A minibinder for a Bdellovibrio outer membrane protein, trial by trial

The target was an outer membrane beta-barrel domain-containing protein from Bdellovibrio, possibly just one domain of it: MKKFIVKYSLLVLFLLGSPLAKAQSDIHLSPEIITVSPTFVGAGLNLKVYEYLEFSVAYGNVPVVYYNTIADIISNDDAQRRVINAAFKNNRVLRAALQYNIQGDVGWHIGMTAAQLNAEGSADIDEVLHAATGDDYTLLKDLLIALGRDPSVHMDSELMILGLHAGYTWLLGDHLYVKASMGAVKVMGSKISISTGVPEFDSIYPGHAVISAAEGDLEDNVNESGLSPTLGLTLTWQF

The starting design was a 66-residue minibinder: SSDETIELLKKLIKQFRKMVDSKTRKFLKFLLKIVEEDGDGDLDDEELEKLVIFLLMVIAYRIFFR

The two are predicted to dock like this:
Amino acid sequence: MKKFIVKYSLLVLFLLGSPLAKAQSDIHLSPEIITVSPTFVGAGLNLKVYEYLEFSVAYGNVPVVYYNTIADIISNDDAQRRVINAAFKNNRVLRAALQYNIQGDVGWHIGMTAAQLNAEGSADIDEVLHAATGDDYTLLKDLLIALGRDPSVHMDSELMILGLHAGYTWLLGDHLYVKASMGAVKVMGSKISISTGVPEFDSIYPGHAVISAAEGDLEDNVNESGLSPTLGLTLTWQF
Amino acid sequence: SSDETIELLKKLIKQFRKMVDSKTRKFLKFLLKIVEEDGDGDLDDEELEKLVIFLLMVIAYRIFFR
Repeated sequence: MKKFIVKYSLLVLFLLGSPLAKAQSDIHLSPEIITVSPTFVGAGLNLKVYEYLEFSVAYGNVPVVYYNTIADIISNDDAQRRVINAAFKNNRVLRAALQYNIQGDVGWHIGMTAAQLNAEGSADIDEVLHAATGDDYTLLKDLLIALGRDPSVHMDSELMILGLHAGYTWLLGDHLYVKASMGAVKVMGSKISISTGVPEFDSIYPGHAVISAAEGDLEDNVNESGLSPTLGLTLTWQF
Repeated sequence: SSDETIELLKKLIKQFRKMVDSKTRKFLKFLLKIVEEDGDGDLDDEELEKLVIFLLMVIAYRIFFR
């Protein structure tokens, strides 16, 4: 299922980029592949207006190597790192960029980005409690299983990320634009939702209050993080 | 089964008693007596579930609002 969706998505992006772009010489719609350490890998469409202005929309994710590195930077505790990695296991990013080419389409550029990151993950309740307290809660996990309840804590995150970048663009051959950039990003907003396999706990006082407090603390920590540096590489194929 | 679930509940209550203040410990001691007096399977699955949910709320409150 995922393999067919990715395959057809790439075909649609290719078809949209090729015939329309060739029909309008001052406007080019081009497919591209983007990697930005440590925040994004994906593919998208680039709209270039004359040689000076580019707009990009891309879809992708934060690869395992990138969020493992982030987890290593922010936590020295193996248990905490495992929970962080579990929280980002299924993530997706929608990224938009606006770029000004100072010298035309080859040369220096500056740009800005906006991205929405959605992440979904789970960890067993004993792992989460161990990361938080240092204590063993295997009995609680076993008890939830014995009652037929999901022993996992589920975490959903939505982050709004803004960034600025500058870099240089090369043309290789007649069609391949290669862009290298550096910049910085900051999380401007976050929403974090935590749920358990016990909906009664999630919805009723005092469980609801505990979960709401944990969500708020996590959101505050994310929103108070500083700027994160980025290094980007983009390959844009212009027909 | 109910018997296995009851044994896990007893073990969890005993473990948590070591971690809490005297008022909470007295309550957990009372809860343990209720579970022990009901013996091998007088509590049905619904009642066990309610006890576990209540215990989970006490645990979470103690951990997060210390």

The site comprised two stretches of the target, roughly Ile125 to Arg149 and Val198 to Val210. Both were largely helical, with Asp135, Asp136, Tyr137, Arg149, Val198 and Tyr205 in loops.

All structures, and all judgments of whether binding rose, fell or held steady, were computed rather than measured. Each trial mutated the binder and compared it with the reference, the best design so far. The first reference was the starting design, which could not be placed on the target with confidence.

Trial 1. Under p.Met57Asn, predicted binding was about the same. The mutation put a short polar amide in place of a flexible hydrophobic side chain in the binder's third helix. Neither version had a reliable placement, so there were no contacts to compare, and the reference stayed.

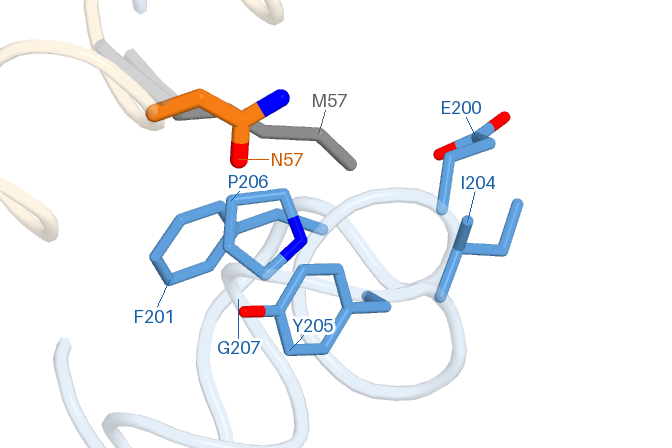
Position 57 in p.Met57Asn near target Phe201, Ile204 and Pro206, with the old side chain gray, the new one orange and target residues blue. Only one of the repeated predictions is pictured each time, with dashes for its possible hydrogen bonds; some don't hold up in repeat predictions, and the text doesn't count them.

Trial 2. For the p.Leu56Met variant, the modelled interface bound better. The binder now had a credible placement, with Met56 of its third helix resting against target Leu140, Val198 and Phe201. Methionine is longer than leucine and unbranched, which probably helped it fit between hydrophobic residues from both stretches of the site. This variant became the reference.

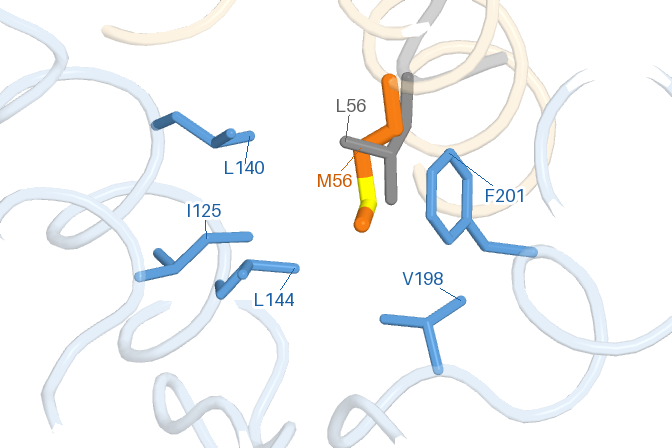
The p.Leu56Met mutation among target Leu140, Val198 and Phe201.

Trial 3. The computed effect of p.Leu8Met + p.Leu9Lys + p.Ile59Leu on binding was strongly unfavorable. In the binder's first helix, Leu8 had lain against target Asp142 and Leu143, and Leu9 against Leu143. In the third, Ile59 had met target Leu129 and Tyr137. The variant had no dependable placement and was dropped. A charged lysine beside a target leucine was a plausible cause, though the mutations were not tested separately.

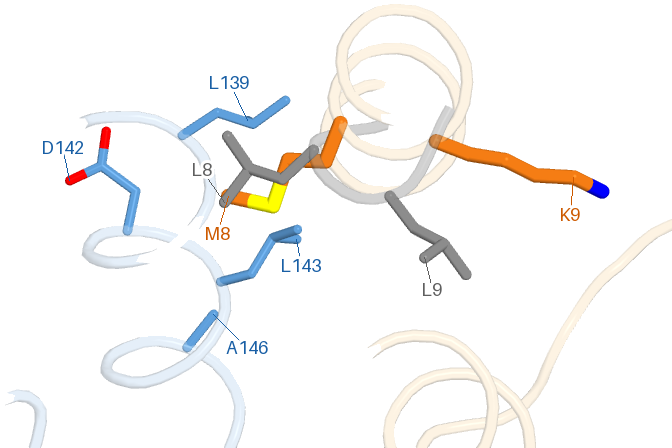
The p.Leu8Met + p.Leu9Lys mutations near target Asp142 and Leu143.

Trial 4. Put simply, p.Met19Ile was predicted to leave the binder sticking about as tightly as before. Met19, in the first helix, had leaned on target Asp135 and Tyr137, whereas the shorter isoleucine only grazed them. The salt bridge from binder Arg62 to Asp135 also disappeared. These losses seemed to cost little, but the reference kept Met19.

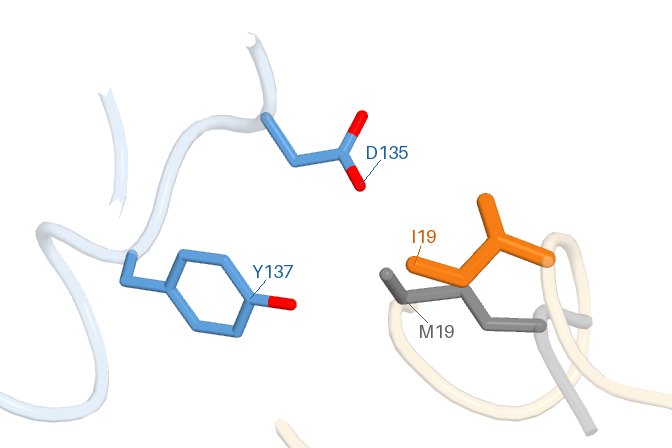
The p.Met19Ile mutation beside target Asp135 and Tyr137.

Trial 5. The effect of p.Thr5Phe + p.Leu9Val was that predicted binding grew weaker. Binder Thr5 had touched target Leu147, and Leu9 had covered Leu143. After the change, the binder's position was uncertain. The phenylalanine ring may have crowded the contact, or valine, shorter and less suited to helices, may have fallen short of Leu143. Neither mutation was kept.

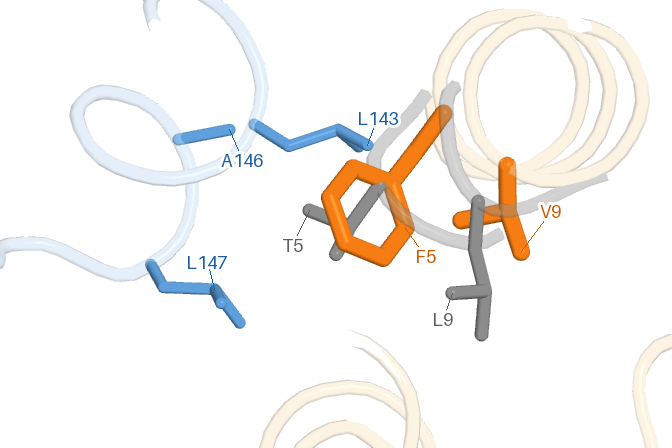
The p.Thr5Phe + p.Leu9Val mutations near target Leu143, Ala146 and Leu147.

Trial 6. In the predictions, p.Ala60Glu + p.Arg62Glu + p.Phe64Asp underperformed the reference. Binder Ala60 had faced target Phe201 and Val210, Phe64 had faced Val210 and Ala213, and Arg62 had paired with Asp135. No trustworthy placement remained, and the set was discarded. Acids at 60 and 64 would have to shed water against a nonpolar surface, while Glu62 could repel Asp135. Any of these might have contributed.

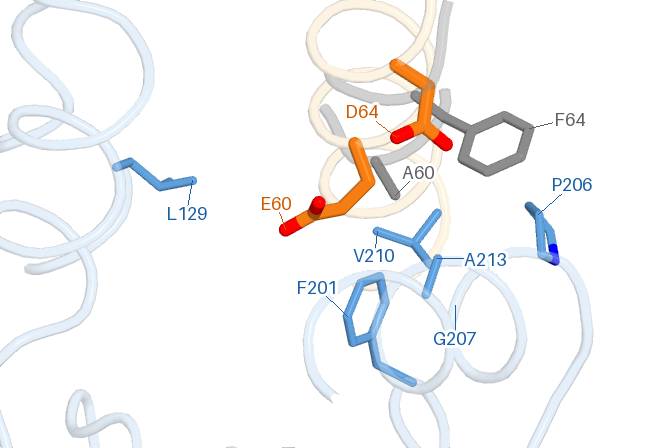
The p.Ala60Glu + p.Phe64Asp mutations near target Phe201, Val210 and Ala213.

Trial 7. Under p.Leu8Tyr + p.Leu12Ile, predicted binding was worse. These binder leucines, a helical turn apart, had sat against target Asp142 and Leu143 (Leu8) and Leu139 and Leu140 (Leu12). The variant could not be positioned reliably. Tyrosine adds bulk and isoleucine branches closer to the backbone, so either may have spoiled a close fit. Both leucines stayed.

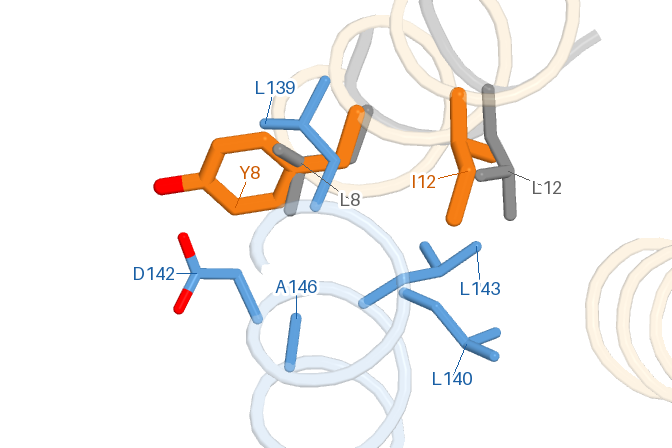
The p.Leu8Tyr + p.Leu12Ile mutations near target Leu139, Leu140, Asp142 and Leu143.

Trial 8. For the p.Thr5Ile variant, the modelled interface bound much as before. Isoleucine kept threonine's contact with target Leu147 and added Ala146. Elsewhere, binder Phe64 reached target Ala214, while Phe16 left Tyr137 and Arg62 lost its salt bridge to Asp135. The gains and losses may have offset each other, and Thr5 was retained.

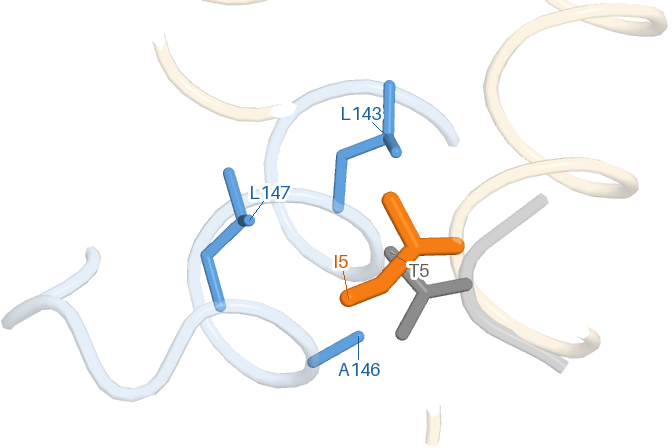
The p.Thr5Ile mutation beside target Ala146 and Leu147.

Trial 9. The computed effect of p.Ala60Phe on binding was roughly neutral. The ring kept alanine's partners, target Phe201 and Val210, and extended to Ile125 and Leu129. Its binder neighbors shifted: Met57 lost target Phe201 and Ile204, and Ile53 traded Glu200 for Phe201. Binder Gln15 and Phe64 gained target Leu139 and Ala214, respectively. The larger side chain apparently rearranged the packing without improving it, so Ala60 remained.

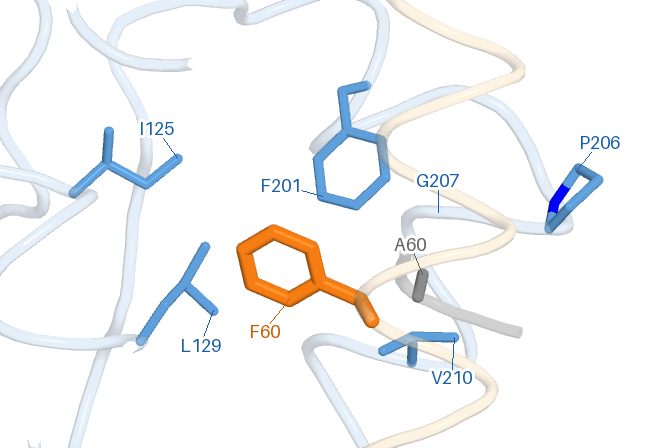
The p.Ala60Phe mutation among target Ile125, Leu129, Phe201 and Val210.

Trial 10. Put simply, p.Lys11Tyr + p.Gln15Asp was predicted to make the binder stick less tightly. In the first helix, Lys11 had rested on target Leu139, and Gln15 had hydrogen-bonded to the backbone of Asp136. The variant lacked a convincing placement and was set aside. Aspartate is shorter than glutamine and would bring negative charge toward an acidic loop, though the tyrosine could also have been responsible.

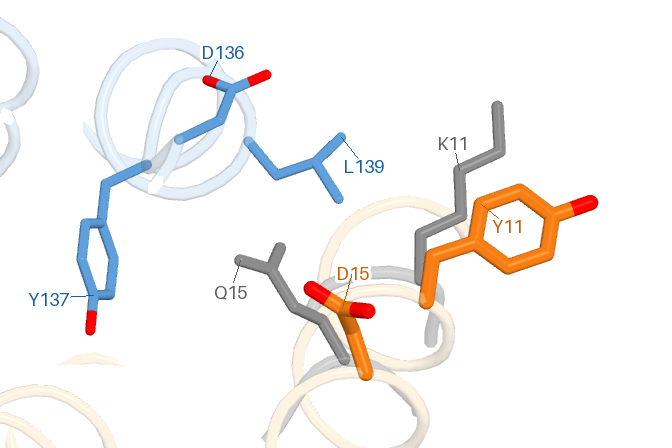
The p.Lys11Tyr + p.Gln15Asp mutations near target Asp136, Tyr137 and Leu139.

Trial 11. The effect of p.Leu8Pro + p.Leu12Asp + p.Arg62Gln was that modelled binding became much weaker. The binder gave up the leucines that had met target Leu139, Leu140, Asp142 and Leu143, along with the charge that had paired with Asp135, and its placement became unreliable. Proline disrupts helices and aspartate is poorly suited to lying against leucines, so damage to the first helix was a reasonable explanation. The reference stood.

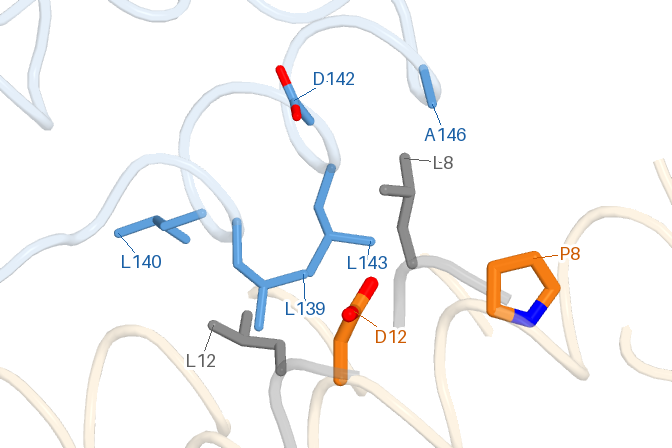
The p.Leu8Pro + p.Leu12Asp mutations near target Leu139, Leu140, Asp142 and Leu143.

Trial 12. In the predictions, p.Leu48Val + p.Val52Gly + p.Phe64His roughly matched the reference. In the third helix, position 48 only brushed target Leu147 before and after. Gly52 nearly lost valine's contact with Leu143 and Leu147, and His64 kept Val210 but not Ala213. Binder Gln15 gained target Leu139 and Tyr61 gained Pro206, while Ile59 lost Leu129, Ala60 lost Val210 and Arg62 lost its salt bridge. The contacts did not explain why so much loss was tolerated. The set was not adopted.

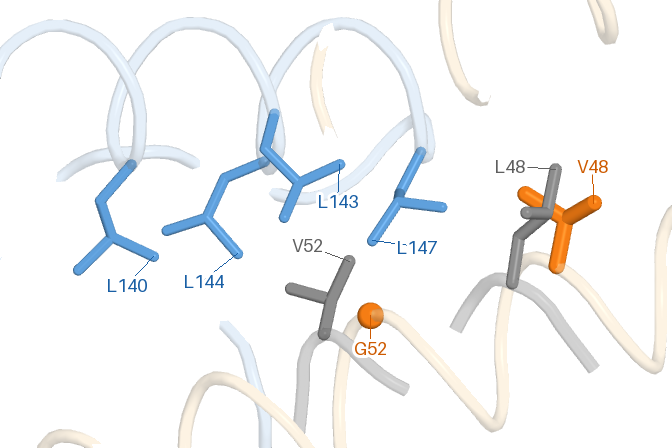
The p.Leu48Val + p.Val52Gly mutations near target Leu143 and Leu147.

Trial 13. Under p.Phe64Met, predicted binding was far better. Near the end of the binder's third helix, phenylalanine had contacted target Val210 and Ala213. Methionine kept Val210 and exchanged Ala213 for Tyr205, Pro206 and Ala209. Its flexible chain probably settled into a surface that the rigid rings of phenylalanine and histidine had not followed. This variant, carrying Met56 and Met64, became the reference.

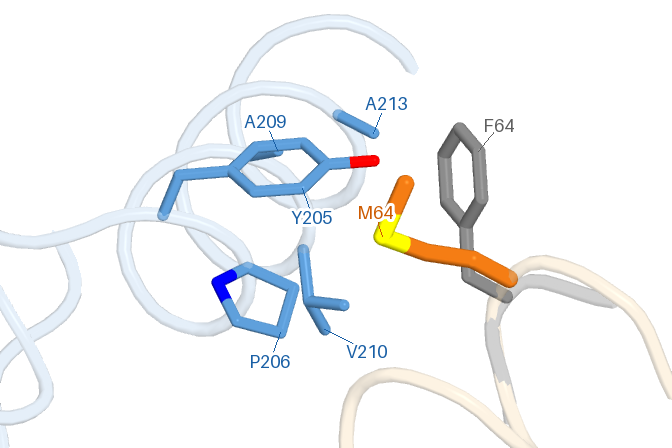
The p.Phe64Met mutation among target Tyr205, Pro206, Ala209 and Val210.

Trial 14. For the p.Phe65Tyr variant, the modelled interface bound about equally well. Binder Phe65 had hardly reached target Tyr205, and the added hydroxyl made a hydrogen bond to it. At the rim of an interface, such a bond may merely replace one to water. The reference kept Phe65.

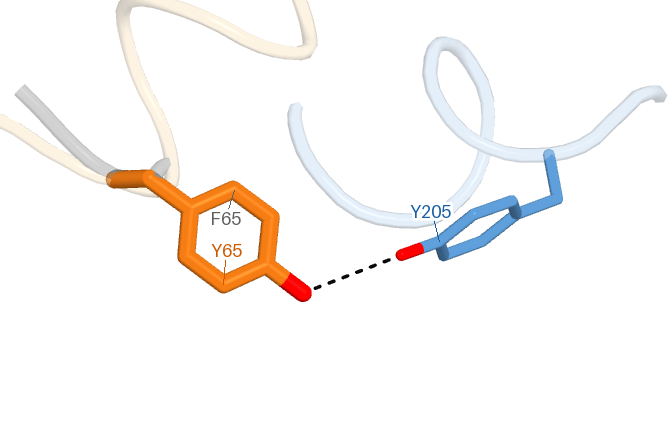
The p.Phe65Tyr mutation beside target Tyr205.

Trial 15. The computed effect of p.Thr5Tyr + p.Gln15Phe + p.Ile53Trp on binding was strongly unfavorable. Binder Thr5 had touched target Leu147, Gln15 had bonded to the Asp136 backbone, and Ile53 had lain against Val198 and Glu200. With the aromatic replacements, no credible placement was found. Crowding was possible at each position, and phenylalanine could not supply glutamine's hydrogen bond. None of the mutations went forward.

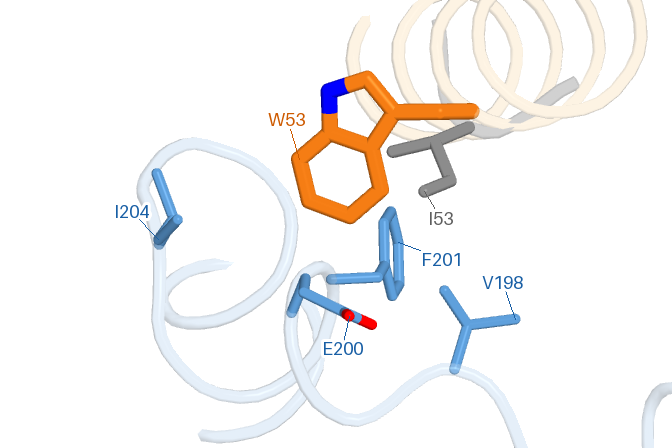
The p.Ile53Trp mutation near target Val198, Glu200 and Phe201.

Trial 16. Put simply, p.Glu49Tyr + p.Val52Met + p.Ile53Leu was predicted to make the binder stick more tightly. In the third helix, Glu49 had touched target Leu147 and formed a salt bridge with Arg149. Tyr49 instead lay against Arg149, Val198 and Glu200, and hydrogen-bonded to Glu200. Met52 kept valine's partners, Leu143 and Leu147, and added Leu144 and Val198. Leu53 kept Glu200 and swapped Val198 for Phe201, while binder Ile63 gained target Val210.

Fuller packing between the two stretches of the site plausibly outweighed the lost salt bridge, although no single mutation could be credited. All three entered the reference.

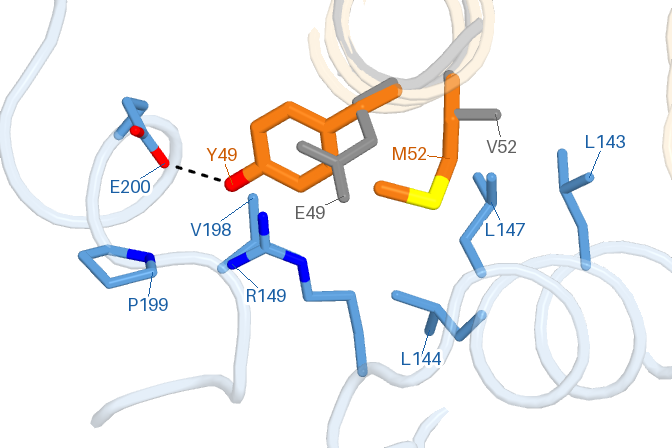
The p.Glu49Tyr + p.Val52Met mutations among target Leu143, Leu144, Leu147, Arg149, Val198 and Glu200.

Trial 17. The effect of p.Phe16Leu + p.Met57Asn was that predicted binding grew stronger. In the first helix, Phe16 had pressed against target Tyr137, which Leu16 only skimmed. Met57 had contacted target Phe201, Ile204 and Pro206, of which Asn57 kept just Pro206. Binder Arg66 also lost target Thr133. These shrinking contacts did not account for the gain. The p.Met57Asn mutation alone had been neutral in trial 1, but in a design with no reliable placement, so the credit could not be assigned here. The pair was carried forward.

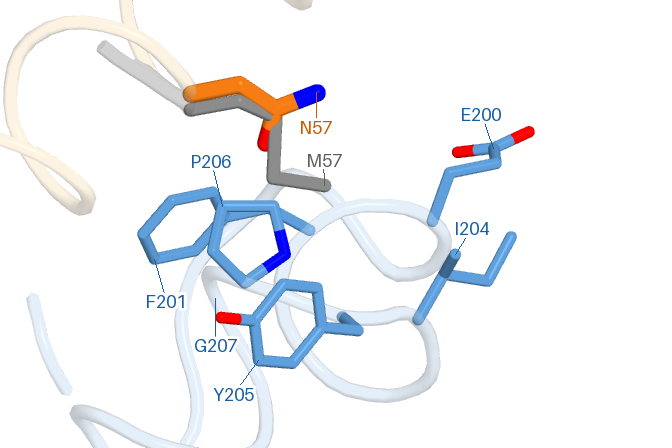
The p.Met57Asn mutation near target Phe201, Ile204 and Pro206.

That variant was the best overall, with a confidently modelled interface and far better predicted binding than the start. It carried p.Phe16Leu + p.Glu49Tyr + p.Val52Met + p.Ile53Leu + p.Leu56Met + p.Met57Asn + p.Phe64Met.

Its sequence was: SSDETIELLKKLIKQLRKMVDSKTRKFLKFLLKIVEEDGDGDLDDEELYKLMLFLMNVIAYRIMFR

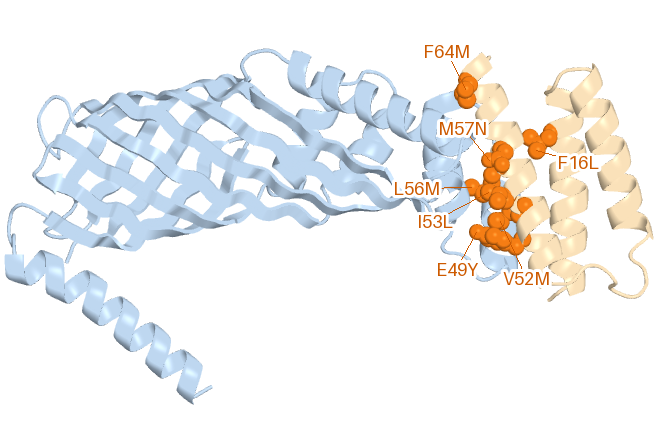
The whole final complex, with the target pale blue, the binder pale orange and side chains that differ from the start as orange spheres.

For this target, the predictions favored two binder helices presenting mostly hydrophobic faces. On the third helix, the clearest preferences, each isolated by a single mutation, were for flexible methionine at 56, against target Leu140, Val198 and Phe201, and at 64, against Tyr205, Pro206, Ala209 and Val210. Binder Tyr49, Met52 and Leu53 were favored as a group, spanning target Leu143, Leu144, Leu147, Arg149 and Val198 to Phe201. Leu16 and Asn57 were favored as a pair. Binder Ile59, Ala60, Tyr61 and Ile63 completed the packing, with alanine sufficient at 60.

On the first helix, the predictions favored keeping leucines at 8, 9 and 12 against target Leu139, Leu140 and Leu143, threonine or isoleucine at 5, and Lys11 alongside Gln15 and its hydrogen bond to the Asp136 backbone. The salt bridge from binder Arg62 to target Asp135 survived in the final design but appeared dispensable.

The changes to avoid, all inferred from combined mutations, were charges at binder positions 9, 12, 60 and 64, proline within the first helix, aspartate at 15, and aromatic rings at 5, 8, 11, 15 and 53. Extra contacts did not by themselves improve predicted binding, and the models seemed to favor side chains shaped to fit the target's hydrophobic surface.